Biochemist: How does an antibody grip a surface where greasy side chains lie among charged ones and exposed backbone needs polar partners? That is the problem posed by this site on the DUF7320 domain-containing protein from Marfavirus.

The target sequence is: MYSDKTFTTSEFAELIPKFAQSLINKISERNPNAKLNVTQETPASYLFTVKGFKLEYYLIELLPNNHIQSTSVYAF

The starting antibody Fv is: VH: QVQLVQSGAEVKKPGASVKVSCKASGYTLSNDFTNWVRQAPGQGLEWMGLILKIADVTNYAQKLQGRVTMTTDTSTSTAYMELRSLRSDDTAVYYCARRDIRSYRPYWGQGTLVTVSS VL: DIQMTQSPSSLSASVGDRVTITCKASQNIEKLVGWYQQKPGKAPKRLIYSASNLASGVPSRFSGSGSGTEFTLTISNLQPEDFATYYCQQQDSENLTFGQGTKLEIK

The predicted pose of the binder on its target:
């Protein structure tokens, strides 16, 4: 998602509400009853839980090389 | 090395409840999915539900809604599954399966036989 | 709920054979399928995740393929320790349904 840019932990934390708002906006156009929760695991990692038509999990991380990575996580 | 040890076999009467434990050694539970899967004698695998404590998520199989509760105790690294209002068709081996949110490999408990008979 | 239908229900084969087990989903589930091996009296073991990715420690003679509604598990150069029951599982819905299983028997 964020290819060559690096971030500090403070910049990363500031982006989390923006990522969450972007995801909510996209999903709400298709499913206004969808809900998103953001869980902070560490200062460098956040788990997004989306309950819409199904339950989806996304892990948003600031990696040791200071790049941001977003990955889909599956419950099993 | 991570090991999951489940509580011992139980014999229950219809209408009773059972609570199966699944204790992990070697890591903290709060960042793990814990899934419960059961298998009736001679039958296939049936997913019962999951818990992810850190995100305050529980999700139960539709047929078990209202009868099942899944919890964790992070201080003891133990997950629990409680099944209430037991019936004879709840006789099964109950497995816990636990995976870290970053791993692609679940660890499995050894299974707990629950027998429901009058 | 998404139904997962495996075929065949049972299969006999010889050591060294190549066998294929299929799993059909009742709707498009992209690549959200796992494959599991279970031996009598033991917990299941994951073989494949995301339709085609080999789990750590699983021999390379196991492979998975498919996307959408149809998925396969292939075992090449069948070994005596591969005698087991195999399950697919969809992970696209809130209910993580398993297929009914395929019992692999060695001649």
């Amino acid at each position: 998602m964020y290819s060559d840019k690096t971030f500090t932990t403070s910049e990363f934390a500031e982006l989390i509400p923006k990522f969450a708002q972007s995801l909510i906006n996209k999903i709400s156009e298709r499913n206004p009853n969808a809900k998103l929760n953001v869980t902070q695991e560490t200062p460098a990692s956040y788990l997004f839980t989306v309950k819409g038509f199904k339950l989806e999990y996304y892990l948003i991380e600031l990696l040791p090389n200071n790049h941001i990575q977003s990955t889909s996580v599956y419950a099993f | 090395q991570v090991q999951l040890v489940q509580s011992g076999a139980e014999v229950k009467k219809p209408g009773a409840s059972v609570k199966v434990s699944c204790k992990a050694s070697g890591y903290t539970l709060s960042n793990d999915f814990t899934n419960w899967v059961r298998q009736a004698p001679g039958q296939g695998l049936e997913w019962m539900g999951l818990i992810l404590k850190i995100a305050d998520v529980t999700n139960y199989a539709q047929k078990l809604q209202g009868r099942v509760t899944m919890t964790t105790d992070t201080s003891t690294s133990t997950a629990y599954m409680e099944l209430r209002s037991l019936r004879s068709d709840d006789t099964a081996v109950y497995y816990c399966a636990r995976r870290d949110i970053r791993s692609y490999r679940p660890y499995w408990g050894q299974g707990t036989l629950v027998t429901v008979s009058s | 709920d998404i139904q997962m239908t495996q075929s065949p229900s049972s299969l006999s084969a010889s050591v060294g054979d190549r066998v294929t087990i299929t799993c059909k989903a009742s709707q498009n589930i992209e690549k959200l399928v796992g494959w599991y091996q279970q031996k009598p009296g033991k917990a299941p073991k994951r073989l494949i995740y995301s339709a085609s990715n080999l789990a750590s420690g699983v021999p390379s003679r196991f492979s998975g393929s498919g996307s959408g509604t149809e998925f396969t598990l292939t075992i090449s150069n069948l070994q005596p320790e591969d005698f087991a029951t195999y399950y697919c599982q969809q992970q696209d819905s809130e209910n993580l349904t398993f297929g009914q299983g395929t019992k692999l028997e060695i001649k």

Structural biologist: All structures and binding changes here are computed predictions, not measurements. H: and L: mark the binder's heavy and light chains, target residues have no prefix, and numbering runs sequentially along each chain. Initially, both chains surround the target's terminal F76, heavy loops cover the strands bearing E41, Y57 and E61, and CDR-L3 meets K54 and L55. Each mutant is compared with its parent, the best design so far.

Biochemist: Does the mutant with H:N35S, H:L52Y, H:R99Q and L:L96M show enhanced affinity?

Structural biologist: No, predicted affinity is greatly diminished. H:N35 in CDR-H1 and H:R99 in CDR-H3 hydrogen-bond to the backbone of A75 and Y74, respectively. Both bonds disappear, and new ones to the F76 backbone apparently cannot compensate, though any of the four mutations could contribute.

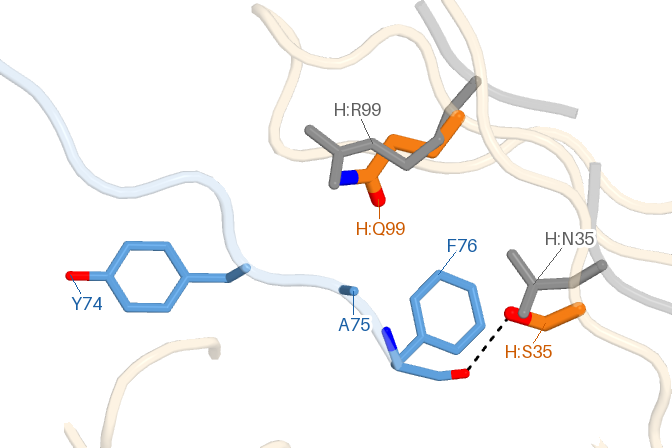
H:R99Q and H:N35S beside Y74, A75 and F76, with old side chains gray, new ones orange and target residues blue. Only one of the repeated predictions is pictured each time, with dashes for its possible hydrogen bonds; the text goes by what most predictions agree on, which may be fewer bonds.

Biochemist: Would H:L52Y, H:R99W, H:I101V and H:R102H improve our hit?

Structural biologist: No, a large setback is predicted. Histidine keeps H:R102's contact with L59 but loses its salt bridges to E41 and E61, while H:W99 lies against Y74 without the backbone bond. Removing positive charge beside two glutamates is a plausible cost.

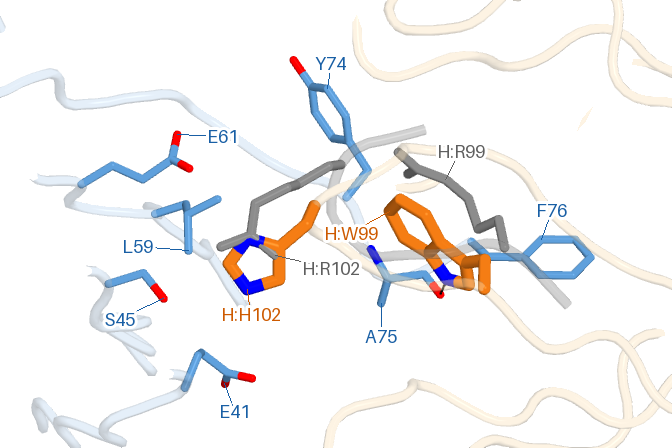
H:R102H and H:R99W with target E41, L59, E61 and Y74.

Biochemist: Imagine the parent with only H:L50G, H:R99G, H:R102M and L:E94D changed. How does affinity compare?

Structural biologist: It is predicted to be far lower. No reliable binding arrangement emerges, so the new contacts are unknown. I suspect the missing arginines, since neither glycine nor methionine can reproduce their polar side-chain interactions.

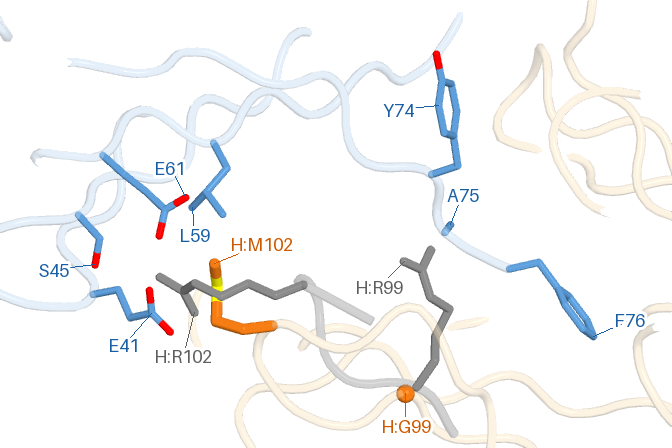
H:R102M and H:R99G laid onto the parent's pose near E41, E61 and Y74.

Biochemist: True or false: H:F33L, H:N35I, H:A55G and H:I101L together outperform the parent.

Structural biologist: False, the mutant is expected to underperform badly, and its placement is uncertain. In the parent, H:F33 touches Y57, V73 and A75, while H:A55 and H:I101 only graze the target. Isoleucine cannot supply H:N35's hydrogen bond, which may matter.

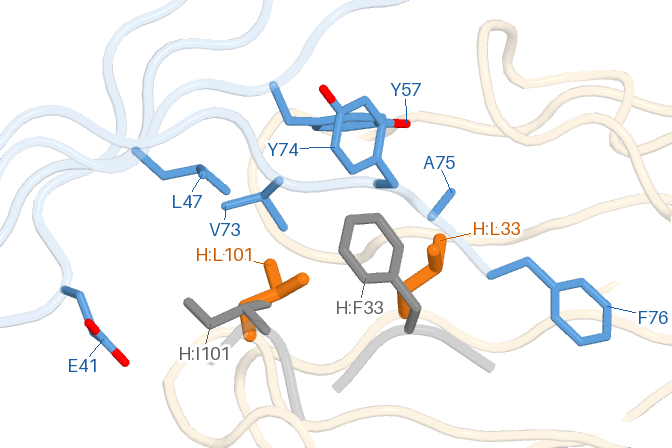
H:F33L and H:I101L superimposed on the parent's pose near Y57, V73 and A75.

Biochemist: Is affinity enhanced by H:F33L, H:N35V, H:I54S and H:R102W?

Structural biologist: No, computed affinity falls sharply, again without a trustworthy complex. The mutations remove the side chains that bond to A75 and pair with both glutamates, and shrink H:I54, which rests against E41. Their individual effects cannot be separated.

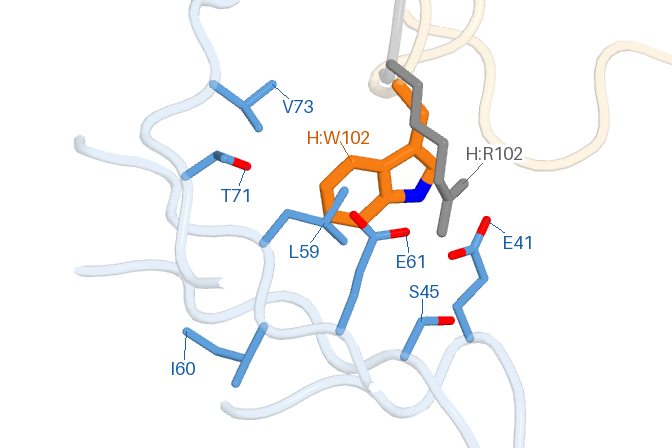
H:R102W placed on the parent's pose beside E41, L59 and E61.

Biochemist: Would switching to H:L50I and H:L52T, both in CDR-H2, be an improvement?

Structural biologist: No, it is a major predicted setback. H:I50 meets A75 more closely than leucine does, and H:T52 keeps the contact with Y57 while adding a hydrogen bond. These contacts do not explain the loss.

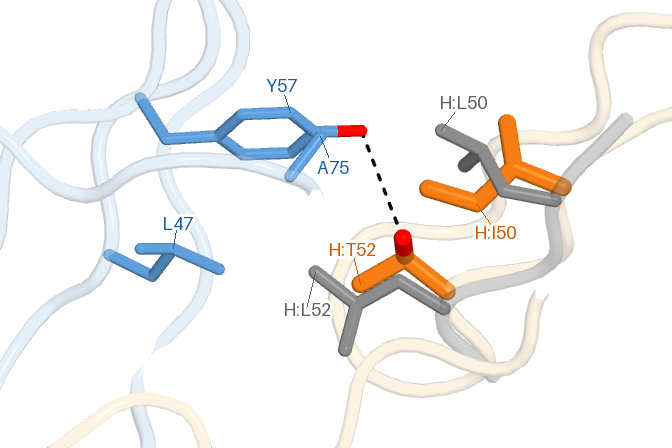
H:L52T and H:L50I with target L47, Y57 and A75.

Biochemist: Suppose the only differences are H:L52I and L:D92S. What happens to affinity?

Structural biologist: Modelled affinity is lower. Isoleucine still lies against Y57, but serine in CDR-L3 gives up L:D92's salt bridge to K54. Leaving that lysine without a charged partner may hurt, as may the altered branching at H:52.

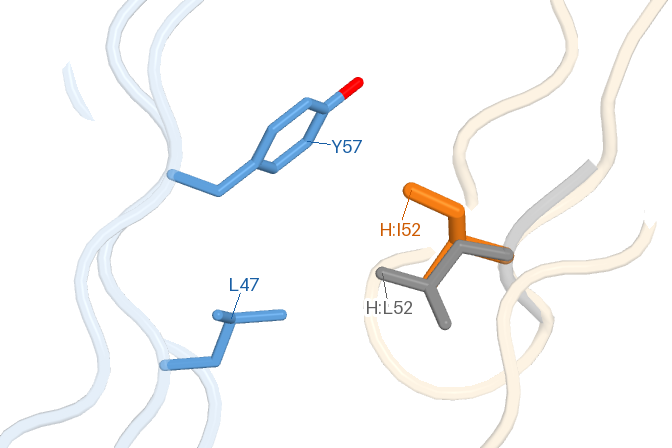
H:L52I beside target L47 and Y57.

Biochemist: True or false: L:Q91Y with L:D92W binds better than the parent.

Structural biologist: True, it is predicted to, and this mutant becomes the parent. L:Y91 packs against Y74, whereas glutamine bonds to the F76 backbone. L:W92 lies along K54, whose salt bridge passes to L:E30. The pair plausibly buries more surface while keeping the lysine's charge satisfied.

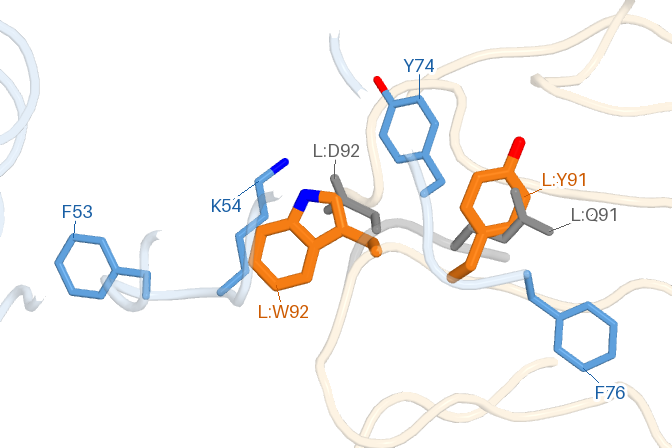
L:Q91Y and L:D92W among target F53, K54, Y74 and F76.

Biochemist: Does adding H:F33L, H:R99K, H:P106I and L:L96A enhance affinity?

Structural biologist: Yes, predicted affinity is enhanced, and all four carry forward. H:I106 in CDR-H3 reaches F76, where proline makes no lasting contact. H:K99 preserves the Y74 backbone bond, and the smaller H:L33 and L:A96 still touch Y57 and F76, respectively. F76 loses contact with H:V37, H:A97 and H:W108, suggesting a reshaped pocket, but no single mutation can take the credit.

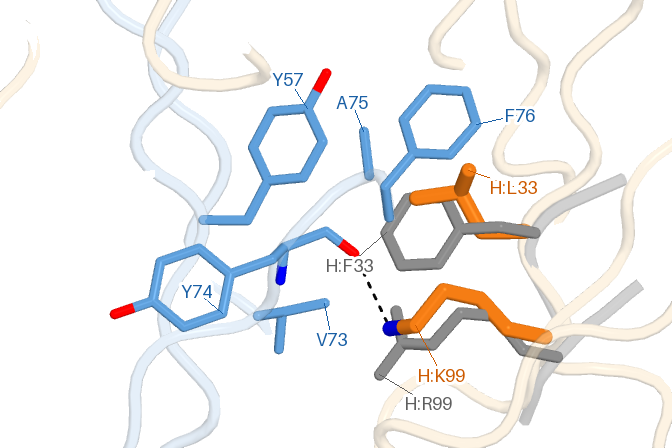
H:F33L and H:R99K with target Y57, Y74, A75 and F76.

Biochemist: Would H:N31F, H:T58I, H:N59E and L:E94T improve on this new parent?

Structural biologist: No, the prediction is a setback. In this parent, L:E94 pairs with K51 and bonds to the backbone of G52 and F53, whereas threonine engages only L55. H:E59 picks up K51 but drops asparagine's bond to Y57, and H:F31 cannot hydrogen-bond to E41. A looser hold on the target loop may be responsible.

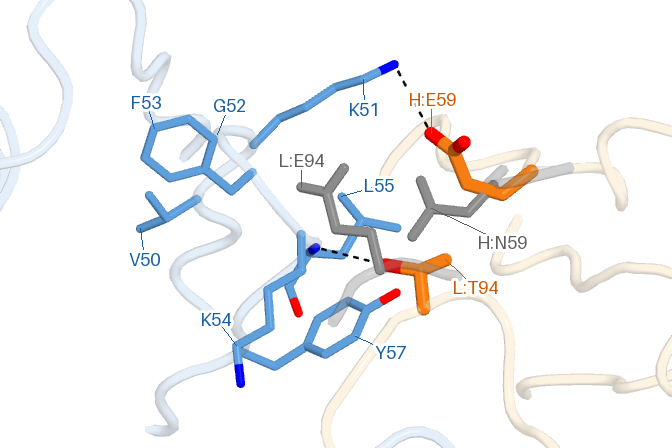
L:E94T and H:N59E near target K51, G52, F53, L55 and Y57.

Biochemist: Picture the parent with just H:I54M and L:E30W. How does it compare?

Structural biologist: Its expected affinity is lower. Methionine extends H:54's contacts from E41 to T39 and L47, but tryptophan in CDR-L1 forfeits the K54 salt bridge and finds no stable partner. That again suggests K54 benefits from a nearby acid.

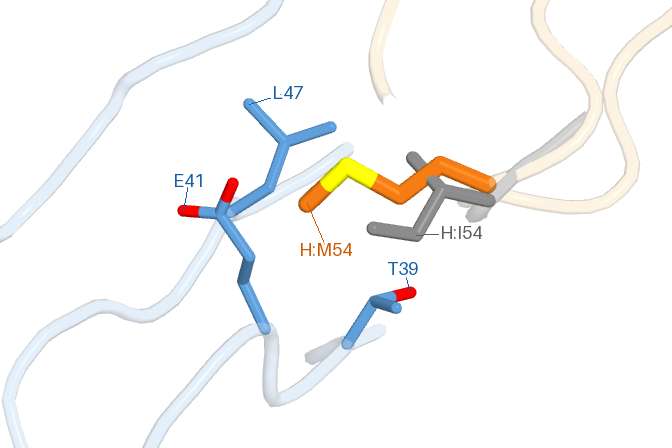
H:I54M beside target T39, E41 and L47.

Biochemist: True or false: H:I54H, H:A55L, L:Q27V and L:A96W beat the parent.

Structural biologist: False, predicted binding is far weaker, with no dependable pose. L:A96 sits directly against F76, so tryptophan could crowd that pocket. The bulkier CDR-H2 residues could also interfere with the strands.

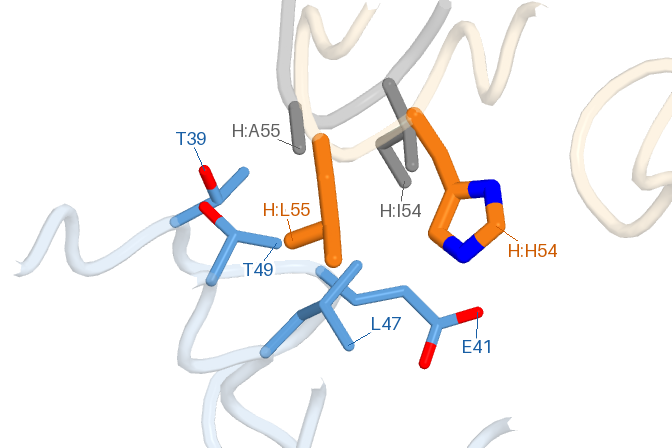
H:A55L and H:I54H overlaid on the parent's pose near T39, E41, L47 and T49.

Biochemist: Do H:L33Y, H:N35V, H:V57Y and L:E94K enhance binding?

Structural biologist: No, modelled binding is much diminished. L:K94 keeps only the backbone bond to F53, and the charge reversal probably disfavors the neighboring K51. H:V35 loses the A75 bond. The tyrosines add contacts, H:Y33 with Y74 and H:Y57 with K51 and L55, without rescuing the mutant.

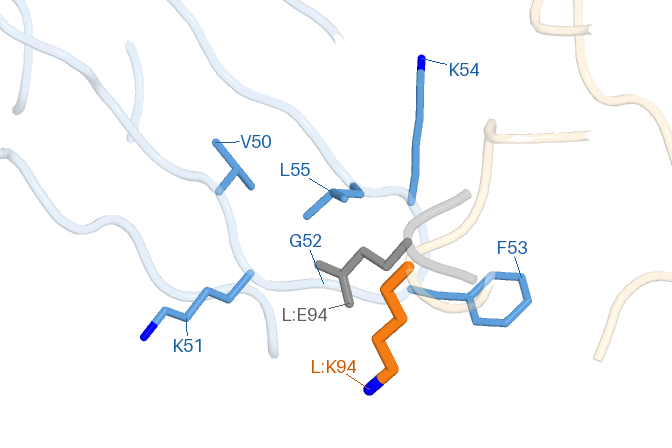
L:E94K beside the target stretch from V50 to L55.

Biochemist: Would we gain by moving to H:I54N with L:Q89M?

Structural biologist: No, a large loss is predicted. Asparagine lets go of E41, while methionine touches F76 as glutamine does. Elsewhere, the L:E94 salt bridge and some light-chain packing on F53 vanish, so the damage may be partly indirect.

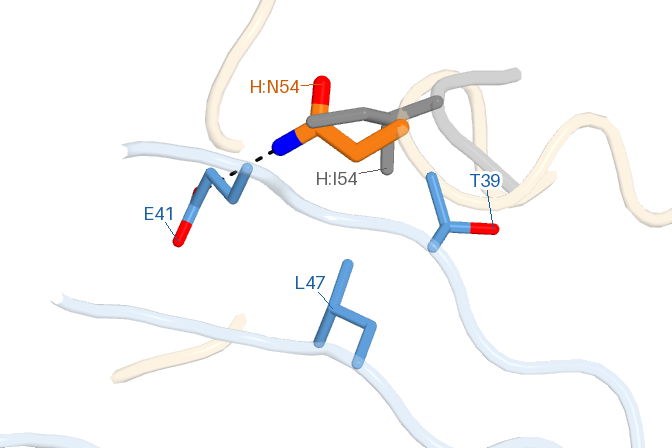
H:I54N with target T39, E41 and L47.

Biochemist: Consider H:N31R, H:L33F, L:L32Q and L:W92Y. Where does affinity land?

Structural biologist: Below the parent's, by prediction. H:R31 turns a hydrogen bond with E41 into a salt bridge, and the other replacements keep their partners. However, CDR-H2 loses packing on L47 and T49 and a bond to Y57, which may outweigh the new ion pair.

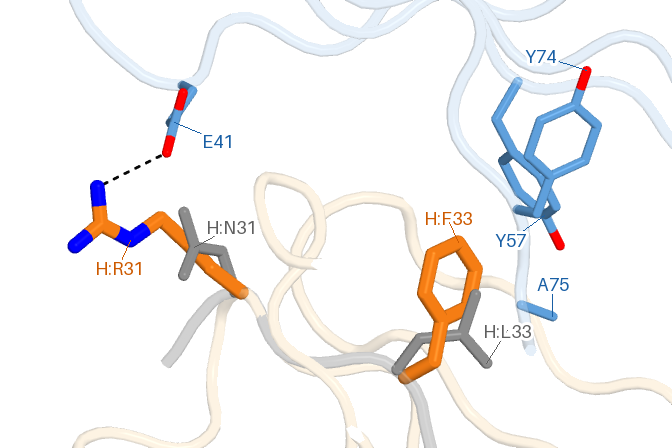
H:L33F and H:N31R near target E41, Y57, Y74 and A75.

Biochemist: True or false: H:I101T with H:Y104W outperforms the parent.

Structural biologist: False, it is computed to fall far short. Threonine retains isoleucine's contact with V73, and tryptophan newly reaches Y74 and F76. L:E94 loses packing on K51 and F53, but the contacts hardly account for so large a drop.

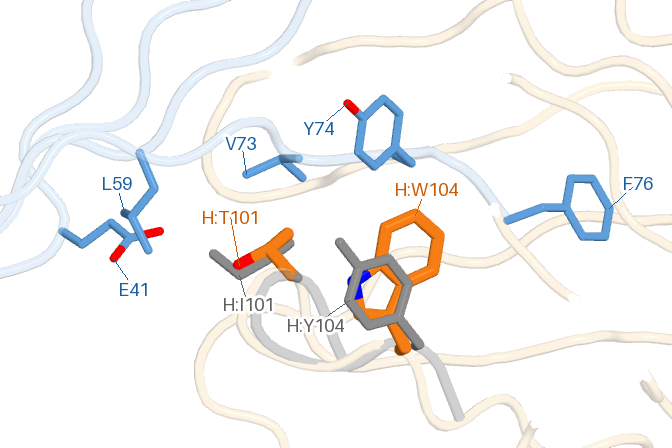
H:I101T and H:Y104W beside target V73, Y74 and F76.

Biochemist: Does the mutant with H:K99L, H:R102K, H:I106P and L:L32M bind more tightly?

Structural biologist: No, predicted affinity is greatly reduced. H:K102 retains both salt bridges and L:M32 still meets Y74. However, H:L99 loses the Y74 backbone bond and H:P106 no longer reaches F76, making a weaker grip on the target's tail the likelier cause.

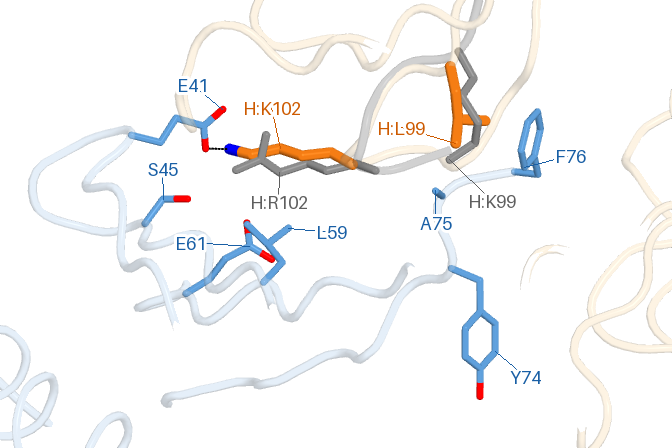
H:R102K and H:K99L with target E41, E61, Y74 and F76.

Biochemist: Which design comes out best overall?

Structural biologist: The one combining L:Q91Y and L:D92W with H:F33L, H:R99K, H:P106I and L:L96A. Its predicted binding is far better than the starting design's, and its interface is confidently modelled.

Its sequence is: VH: QVQLVQSGAEVKKPGASVKVSCKASGYTLSNDLTNWVRQAPGQGLEWMGLILKIADVTNYAQKLQGRVTMTTDTSTSTAYMELRSLRSDDTAVYYCARKDIRSYRIYWGQGTLVTVSS VL: DIQMTQSPSSLSASVGDRVTITCKASQNIEKLVGWYQQKPGKAPKRLIYSASNLASGVPSRFSGSGSGTEFTLTISNLQPEDFATYYCQQYWSENATFGQGTKLEIK

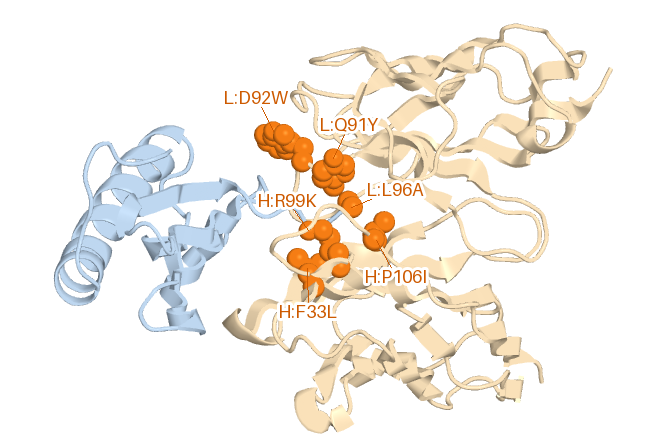
The whole final complex, with the target pale blue, the binder pale orange and side chains that differ from the start as orange spheres.

Biochemist: So what does this target want from a binder?

Structural biologist: Because mutations come in groups, preferences at single positions remain inferences. The predictions favor enclosing F76 with H:W47, H:I106, L:Y91 and a small L:A96, while asparagine at H:35 and lysine or arginine at H:99 bond to the adjacent backbone. On the strands, they favor a positive H:102 for E41 and E61, with aliphatic H:L52 and H:I54 alongside. Around the target loop, they favor tryptophan at L:92 against F53 and K54, and glutamates at L:30 and L:94 for K54 and K51.

They argue against stripping out those charges or backbone-binding side chains, putting a bulky ring at L:96, or making H:52 and H:54 polar. Extra contacts alone do not ensure better predicted binding, and added packing looks most useful when the target's charges and backbone still have partners.